The target was a PadR family transcriptional regulator from a Cytophagales bacterium.

Target sequence: MSRRYQIGEFEEIIMLTVGILNTEAYGVAIKKEIEERLGRHVSMGALHTGLYRLEERGFLTSRLGEASNKRGGKPKRFFSVTAKGQEELKQVMDHRTALWRSIPNGVFQVIPTDL

Starting nanobody, numbered sequentially along the chain: QVQLVESGGGLVQAGGSLRLSCAASGFTGRMDWAHWYRQAPGKEREWVAAIIILNGDTHYADSVKGRFTISRDNAKNTVYLQMNSLKPEDTAVYYCNVEELIPDSDIPDYWGQGTQVTVSA

Backbone model:
Amino acid sequence: MSRRYQIGEFEEIIMLTVGILNTEAYGVAIKKEIEERLGRHVSMGALHTGLYRLEERGFLTSRLGEASNKRGGKPKRFFSVTAKGQEELKQVMDHRTALWRSIPNGVFQVIPTDL
Amino acid sequence: QVQLVESGGGLVQAGGSLRLSCAASGFTGRMDWAHWYRQAPGKEREWVAAIIILNGDTHYADSVKGRFTISRDNAKNTVYLQMNSLKPEDTAVYYCNVEELIPDSDIPDYWGQGTQVTVSA
Repeated sequence: MSRRYQIGEFEEIIMLTVGILNTEAYGVAIKKEIEERLGRHVSMGALHTGLYRLEERGFLTSRLGEASNKRGGKPKRFFSVTAKGQEELKQVMDHRTALWRSIPNGVFQVIPTDL
Repeated sequence: QVQLVESGGGLVQAGGSLRLSCAASGFTGRMDWAHWYRQAPGKEREWVAAIIILNGDTHYADSVKGRFTISRDNAKNTVYLQMNSLKPEDTAVYYCNVEELIPDSDIPDYWGQGTQVTVSA
């Protein structure tokens, strides 16, 4: 029952990217990091929806921090992966890694099957 | 139609208090976070305070820390600014700004028409 609402692939990428950015995970930075690392376009709308849903479900948390912008010093909203989110990510990554490592040696002739 | 209606402004002597309200209505989605801004005559609009609606976290401009408190009442879709120990330099038009989260859309933001706060010596 507790795993009925598993996170999707995009939500996994968001949470991983928040972790990579550590204390600097705000919206524009998260978008930029995803696009640079994965070569994948991410709209701010899709990102904001993903961040909100992950926070509402307790996988992320957010805080307001220091930082000025052109609009008179509006703070940035920073995100962090919660303990619940870290556990969910680990389970998803462990499952995928186990499947990848179960591919017999030599089946993927061009790509190594070890991680 | 999204509407933000500010109220609670007025004339007050230095050292006094005012409580501003921003009543929000007409959202398709929900309020994501809310801000108060102010603009004094001849100056650029400046950010004053913000609150994350979901978790209640707040942040303040240095010029108002310890004197102003932003809060919200989610049942009423209303955001407040409690202003204590007011100074003549707090004189400005105060604006409510609210960002709406609509699933799978950009986050539009909305502005109220403003409420005048005048602090006399």

All structures and binding outcomes here came from computational prediction, and none was measured.

## Variant 1: I107E

I107E, in the binder's CDR3, was predicted to be advantageous. Both the isoleucine and the glutamate lay against H48 on a target helix, while the binder's W33 shifted from the target's R77 to P75. Glutamate may suit a polar histidine neighbor better, but no new bond appeared to explain the gain. This variant became the template, the best design so far and the base for further swaps.

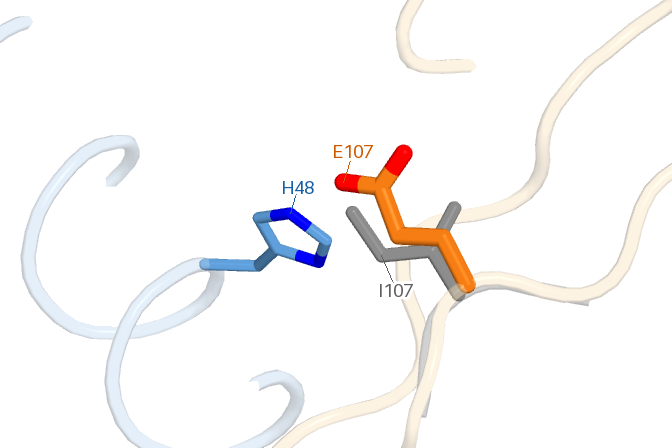
I107E beside the target's H48, with the old side chain in gray, the new one in orange and target residues in blue. Each close-up shows one of several predicted models, with close polar atoms joined by dashes; the text counts only contacts that most of the models share.

## Variant 2: P103E

The CDR3 swap P103E was expected to hurt badly. The proline had only grazed the target's T49, and with glutamate there the complex could not be modelled reliably. Proline restricts the backbone and may have shaped this version of the loop, though its slight contact offered little explanation. The template was unchanged.

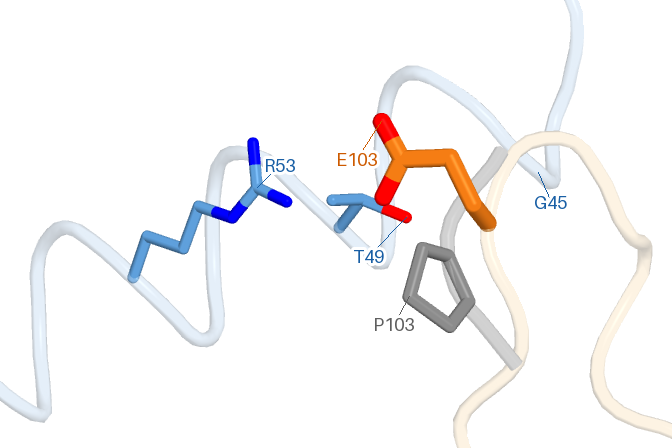
P103E laid onto the template's pose, near the target's G45, T49 and R53.

## Variant 3: H59R and D106S

Together, H59R in CDR2 and D106S in CDR3 were predicted to be tolerated, with little net change. Like the histidine, R59 rested on the target's L64 and P75 and hydrogen-bonded to the G65 backbone, and it added a bond to the L64 backbone. S106 lost the aspartate's hydrogen bond to the target's G45 backbone, and the binder's D104 lost its backbone bond to T49. Gains and losses may have cancelled, and neither swap was kept.

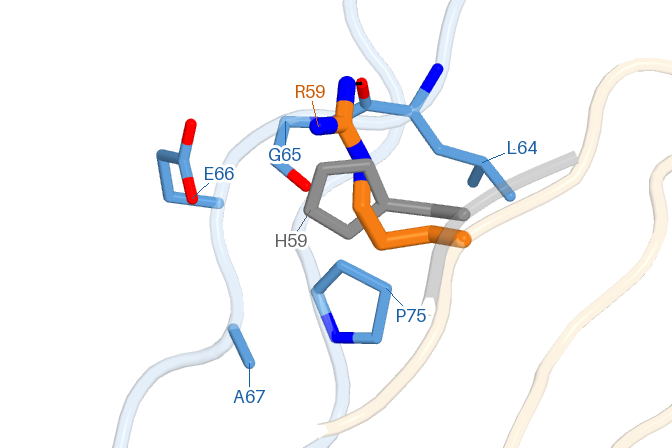
H59R alongside the target's L64, G65 and P75.

## Variant 4: D32Y and D104E

Pairing D32Y in CDR1 with D104E in CDR3 was predicted to be very damaging. D32 had formed a salt bridge with the target's R77, and D104 a backbone hydrogen bond with T49. The variant had no dependable pose and was dropped. Tyrosine cannot supply the charge that R77 paired with, which is a plausible cause, but the effects of the two swaps could not be separated.

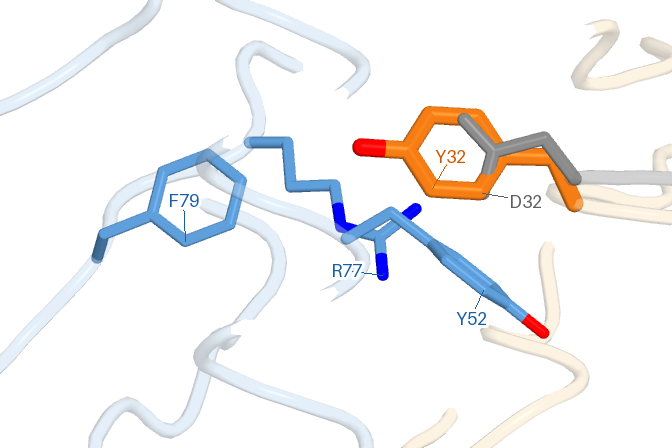
D32Y among the target's Y52, R77 and F79.

## Variant 5: R30P

R30P in CDR1 was predicted to be harmful. The arginine had lain against the target's Y52, hydrogen-bonded to it and formed a salt bridge with E56. Proline kept only the packing on Y52. A short, uncharged ring cannot make those polar interactions with the helix, which probably accounted for the loss. R30 stayed in the template.

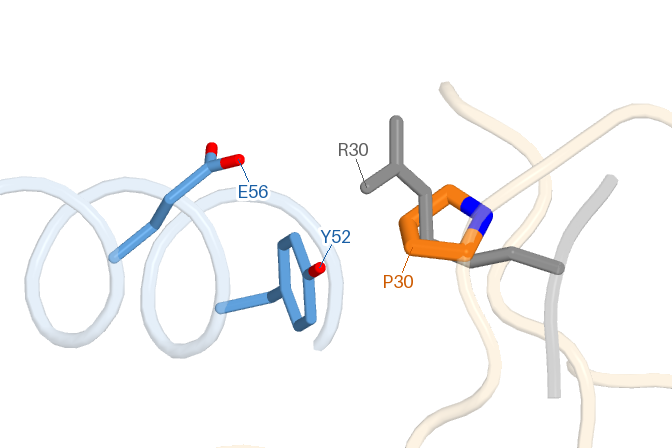
R30P next to the target's Y52 and E56.

## Variant 6: D57Q

Swapping in D57Q in CDR2 was expected to hurt severely. The aspartate had sat against the target's R63 and hydrogen-bonded to the backbone of L64, on a strand. No trustworthy pose emerged with glutamine, so the swap was discarded. The longer, neutral side chain may have both missed the backbone and given up a favorable charge near R63.

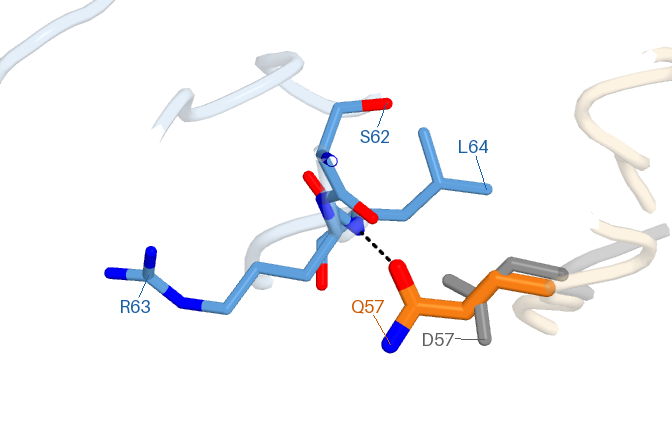
D57Q by the target's S62, R63 and L64.

## Variant 7: L101Y and P103E

The CDR3 pair L101Y and P103E was expected to help. L101 had touched the target's H48 and Y52, whereas Y101 settled on Y52. In place of proline's faint contact with T49, E103 lay against the target's R53 and formed a salt bridge with it. The binder's D32 also gained contact with Y52.

Since P103E alone had fared so poorly, the tyrosine may have positioned the loop so that the glutamate could reach R53. L101Y was never tried alone, so the credit belonged to the pair. This variant became the template.

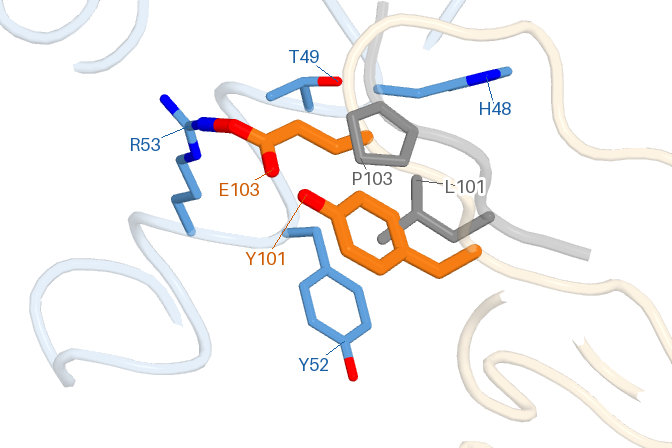
L101Y and P103E facing the target's H48, T49, Y52 and R53.

## Variant 8: R30P

On the new template, R30P was predicted to be highly damaging. Here the arginine's contribution was its salt bridge with the target's E56, and the proline variant could not be placed with confidence. Losing that charge pair, perhaps along with a change in CDR1 shape, would fit both tests of this swap. The arginine was retained.

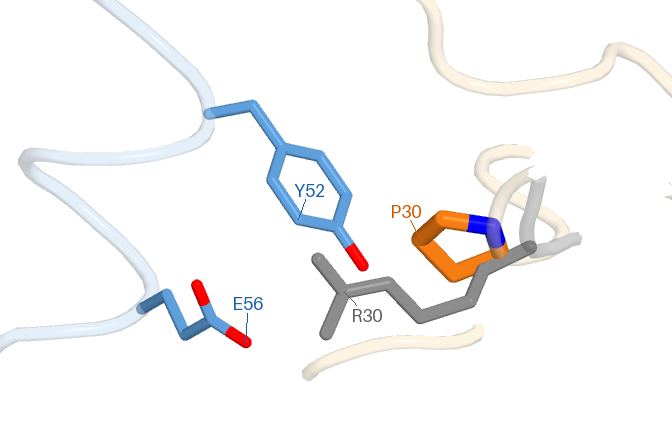
R30P superimposed on the template's pose, with the target's Y52 and E56.

## Variant 9: D32I

D32I in CDR1 was predicted to be harmful. Isoleucine preserved the packing on the target's Y52 but gave up the salt bridge with R77. CDR2 loosened too: the binder's L54 left Y52, N55 lost its hydrogen bond to the target's E55, and D57 left R63. The charge pair may therefore have helped seat the neighboring loop. The swap was not kept.

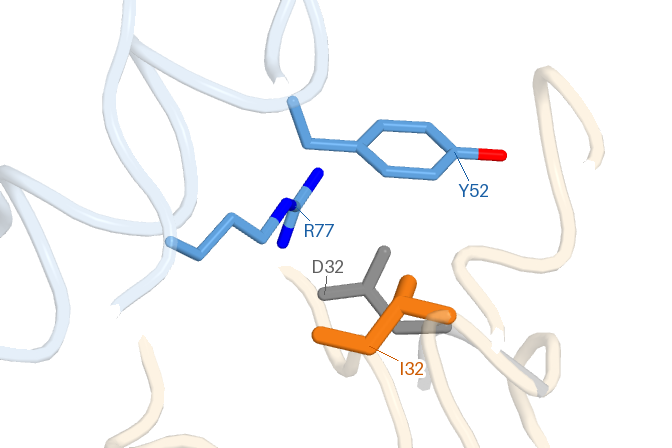
D32I with the target's Y52 and R77.

## Variant 10: Y101D and D106Y

Combining Y101D and D106Y in CDR3 was expected to hurt greatly. Y101 had rested on the target's Y52, and D106 had hydrogen-bonded to the G45 backbone. The variant yielded no reliable complex and was set aside. Putting a charge where a ring had packed could have been responsible, as could putting a bulky ring where a small hydrogen-bond acceptor had sat.

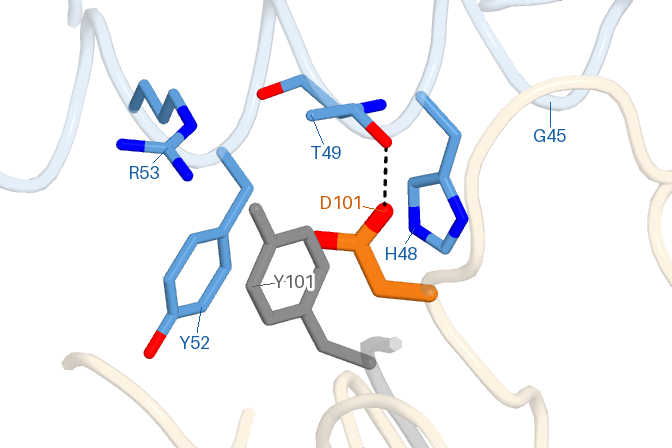
Y101D near the target's H48, T49, Y52 and R53.

## Variant 11: N55D

N55D in CDR2 was predicted to be severely damaging. The binder's asparagine had hydrogen-bonded to the target's E55 and to the backbone of S62, and the aspartate left the pose unresolved. Although nearly the same size, aspartate lacks the amide's hydrogen-bond donor and would bring a negative charge up to E55, a likely source of repulsion. The template kept N55.

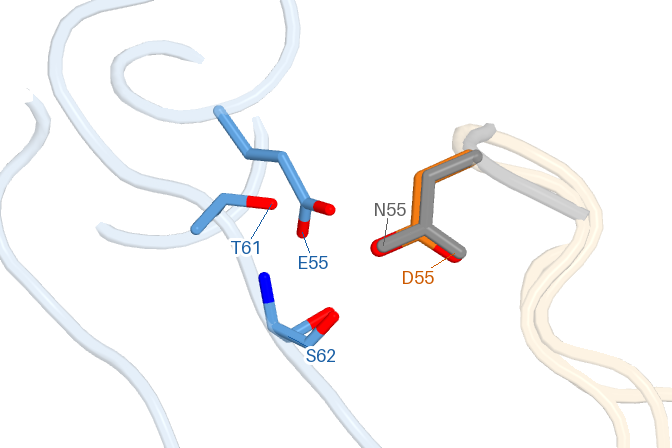
N55D overlaid on the template's pose, beside the target's E55, T61 and S62.

## Variant 12: I52W and H59K

The CDR2 swaps I52W and H59K were jointly predicted to be very harmful. The binder's I52 had nestled among the target's S62, R63, L64 and R77, while H59 had touched L64, G65 and P75 and bonded to the G65 backbone. No convincing pose was found, and both swaps were dropped. Tryptophan may have been too large for the space, though lysine's part was unknown.

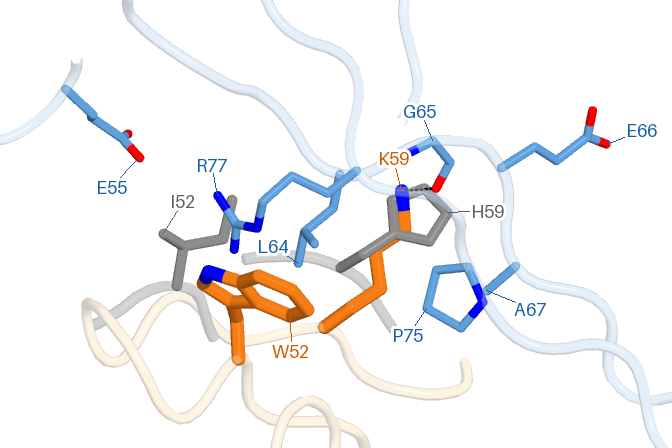
I52W and H59K with the target's E55, L64, G65, P75 and R77.

## Variant 13: Y101H and S105Q

Y101H with S105Q, both in CDR3, was expected to hurt. H101 kept contact with the target's Y52 and added T49, while Q105, like the serine, only brushed G45, H48 and T49. The binder's E103 no longer packed against R53. The smaller ring may have supported the loop less well, but neither swap was isolated, and neither was carried forward.

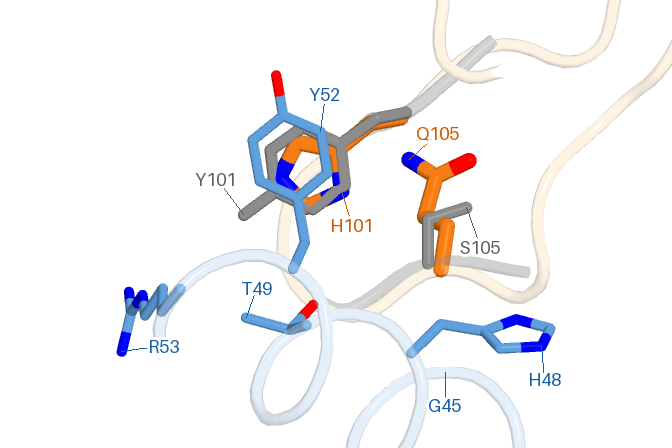
Y101H and S105Q along the target's G45, H48, T49, Y52 and R53.

## Variant 14: W33V

W33V in CDR1 was predicted to be strongly advantageous. The tryptophan had pressed against the target's L64, K74 and R77, whereas valine scarcely reached R77. With nothing gained elsewhere, the contacts did not explain the improvement. One possibility is that the large ring had crowded this surface and valine let the surrounding residues sit more comfortably. This variant became the template.

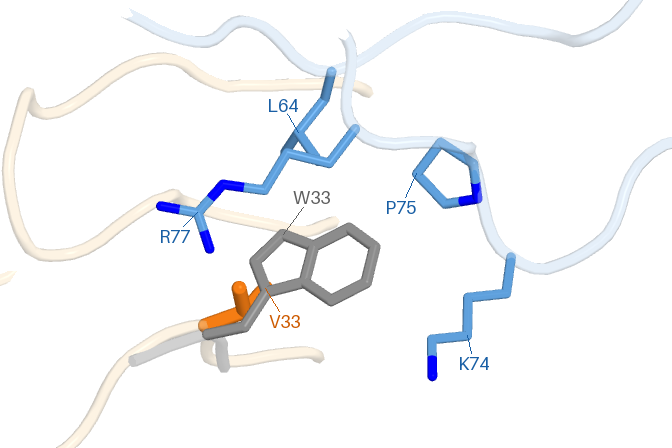
W33V opposite the target's L64, K74, P75 and R77.

## Variant 15: I52Q

The CDR2 swap I52Q was expected to hurt considerably. Glutamine kept the isoleucine's contacts with the target's L64 and R77, lost R63, and added hydrogen bonds to S62 and R77. Nearby binder residues shifted, with W47 leaving the target's K74, L54 leaving Y52 and H59 leaving P75, though each end of that exchange was local and some new contacts formed. The hydrogen bonds apparently could not replace a snug nonpolar fit, and the swap was rejected.

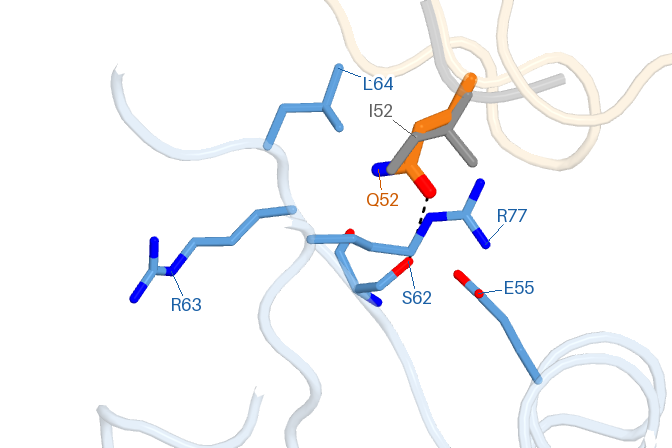
I52Q amid the target's S62, R63, L64 and R77.

## Variant 16: I52L

The more conservative I52L was predicted to be harmful. Leucine touched the same target residues, S62, R63, L64 and R77, and the binder's H59 gained a hydrogen bond to the G65 backbone. These contacts did not account for the decline. Isoleucine branches closer to the backbone, and that shape may have fitted better, so it remained in the template.

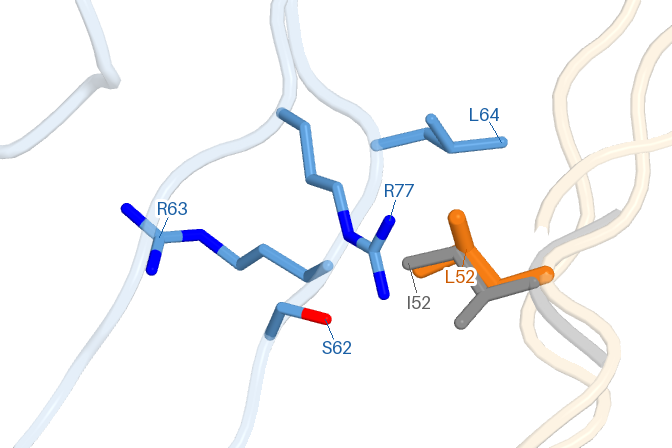
I52L against the target's S62, R63, L64 and R77.

## Variant 17: D32R

Reversing a CDR1 charge with D32R was predicted to be damaging. Arginine still touched the target's Y52 and formed a new salt bridge with E55, but it put a positive charge beside R77, the aspartate's former partner. The binder's E99 picked up a salt bridge with R77, while D106 lost its bond to the G45 backbone. As with isoleucine, the new side chain seemingly could not make up for the lost pairing at position 32. The swap was not adopted.

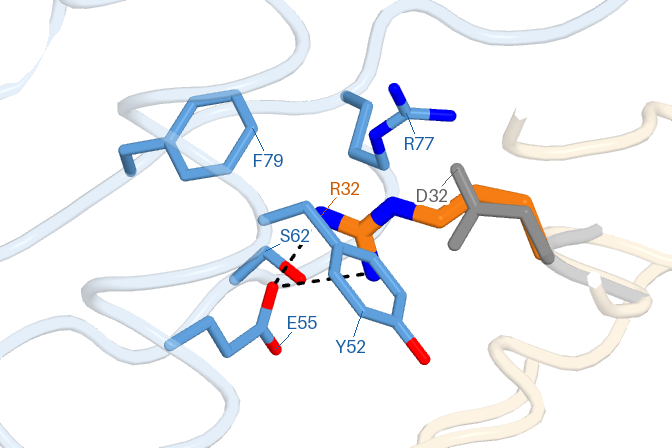
D32R surrounded by the target's Y52, E55, S62, R77 and F79.

## The resulting design

The best design was variant 14, carrying W33V, L101Y, P103E and I107E. It was predicted to bind far better than the starting nanobody, with a confidently modelled interface.

Final sequence: QVQLVESGGGLVQAGGSLRLSCAASGFTGRMDVAHWYRQAPGKEREWVAAIIILNGDTHYADSVKGRFTISRDNAKNTVYLQMNSLKPEDTAVYYCNVEEYIEDSDEPDYWGQGTQVTVSA

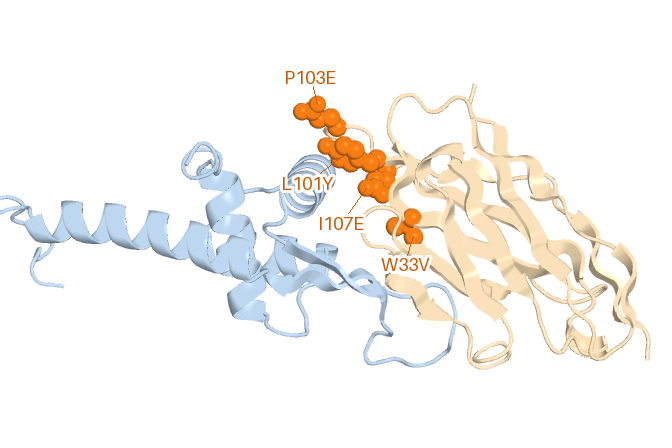
The whole final complex, with the target in pale blue, the binder in pale orange and side chains that differ from the start as orange spheres.

## What the target wants

Along the target's helix, the predictions favored complementary charges around a packed Y52. The binder's R30 paired with E56, and Y101 lay on T49 and Y52 while E103 paired with R53. The last two were favored as a pair. Glutamate was preferred to isoleucine at binder position 107, although it made no clear contact in the final model.

On the target's strands, the predictions favored an aspartate at binder position 32 for R77, isoleucine at 52 against S62 through L64, an amide at 55 for the target's E55 and S62, and a short acid at 57 beside R63. At 33, a small valine was much preferred to tryptophan. The binder's H35, W47, H59 and E99 covered the target loop around K74 and P75, though none was tested alone.

The predictions argued against proline at binder position 30, removing or reversing the charge at 32, an acid at 55 and glutamine at 57. They also disfavored replacing I52, even with leucine or with a side chain offering extra hydrogen bonds.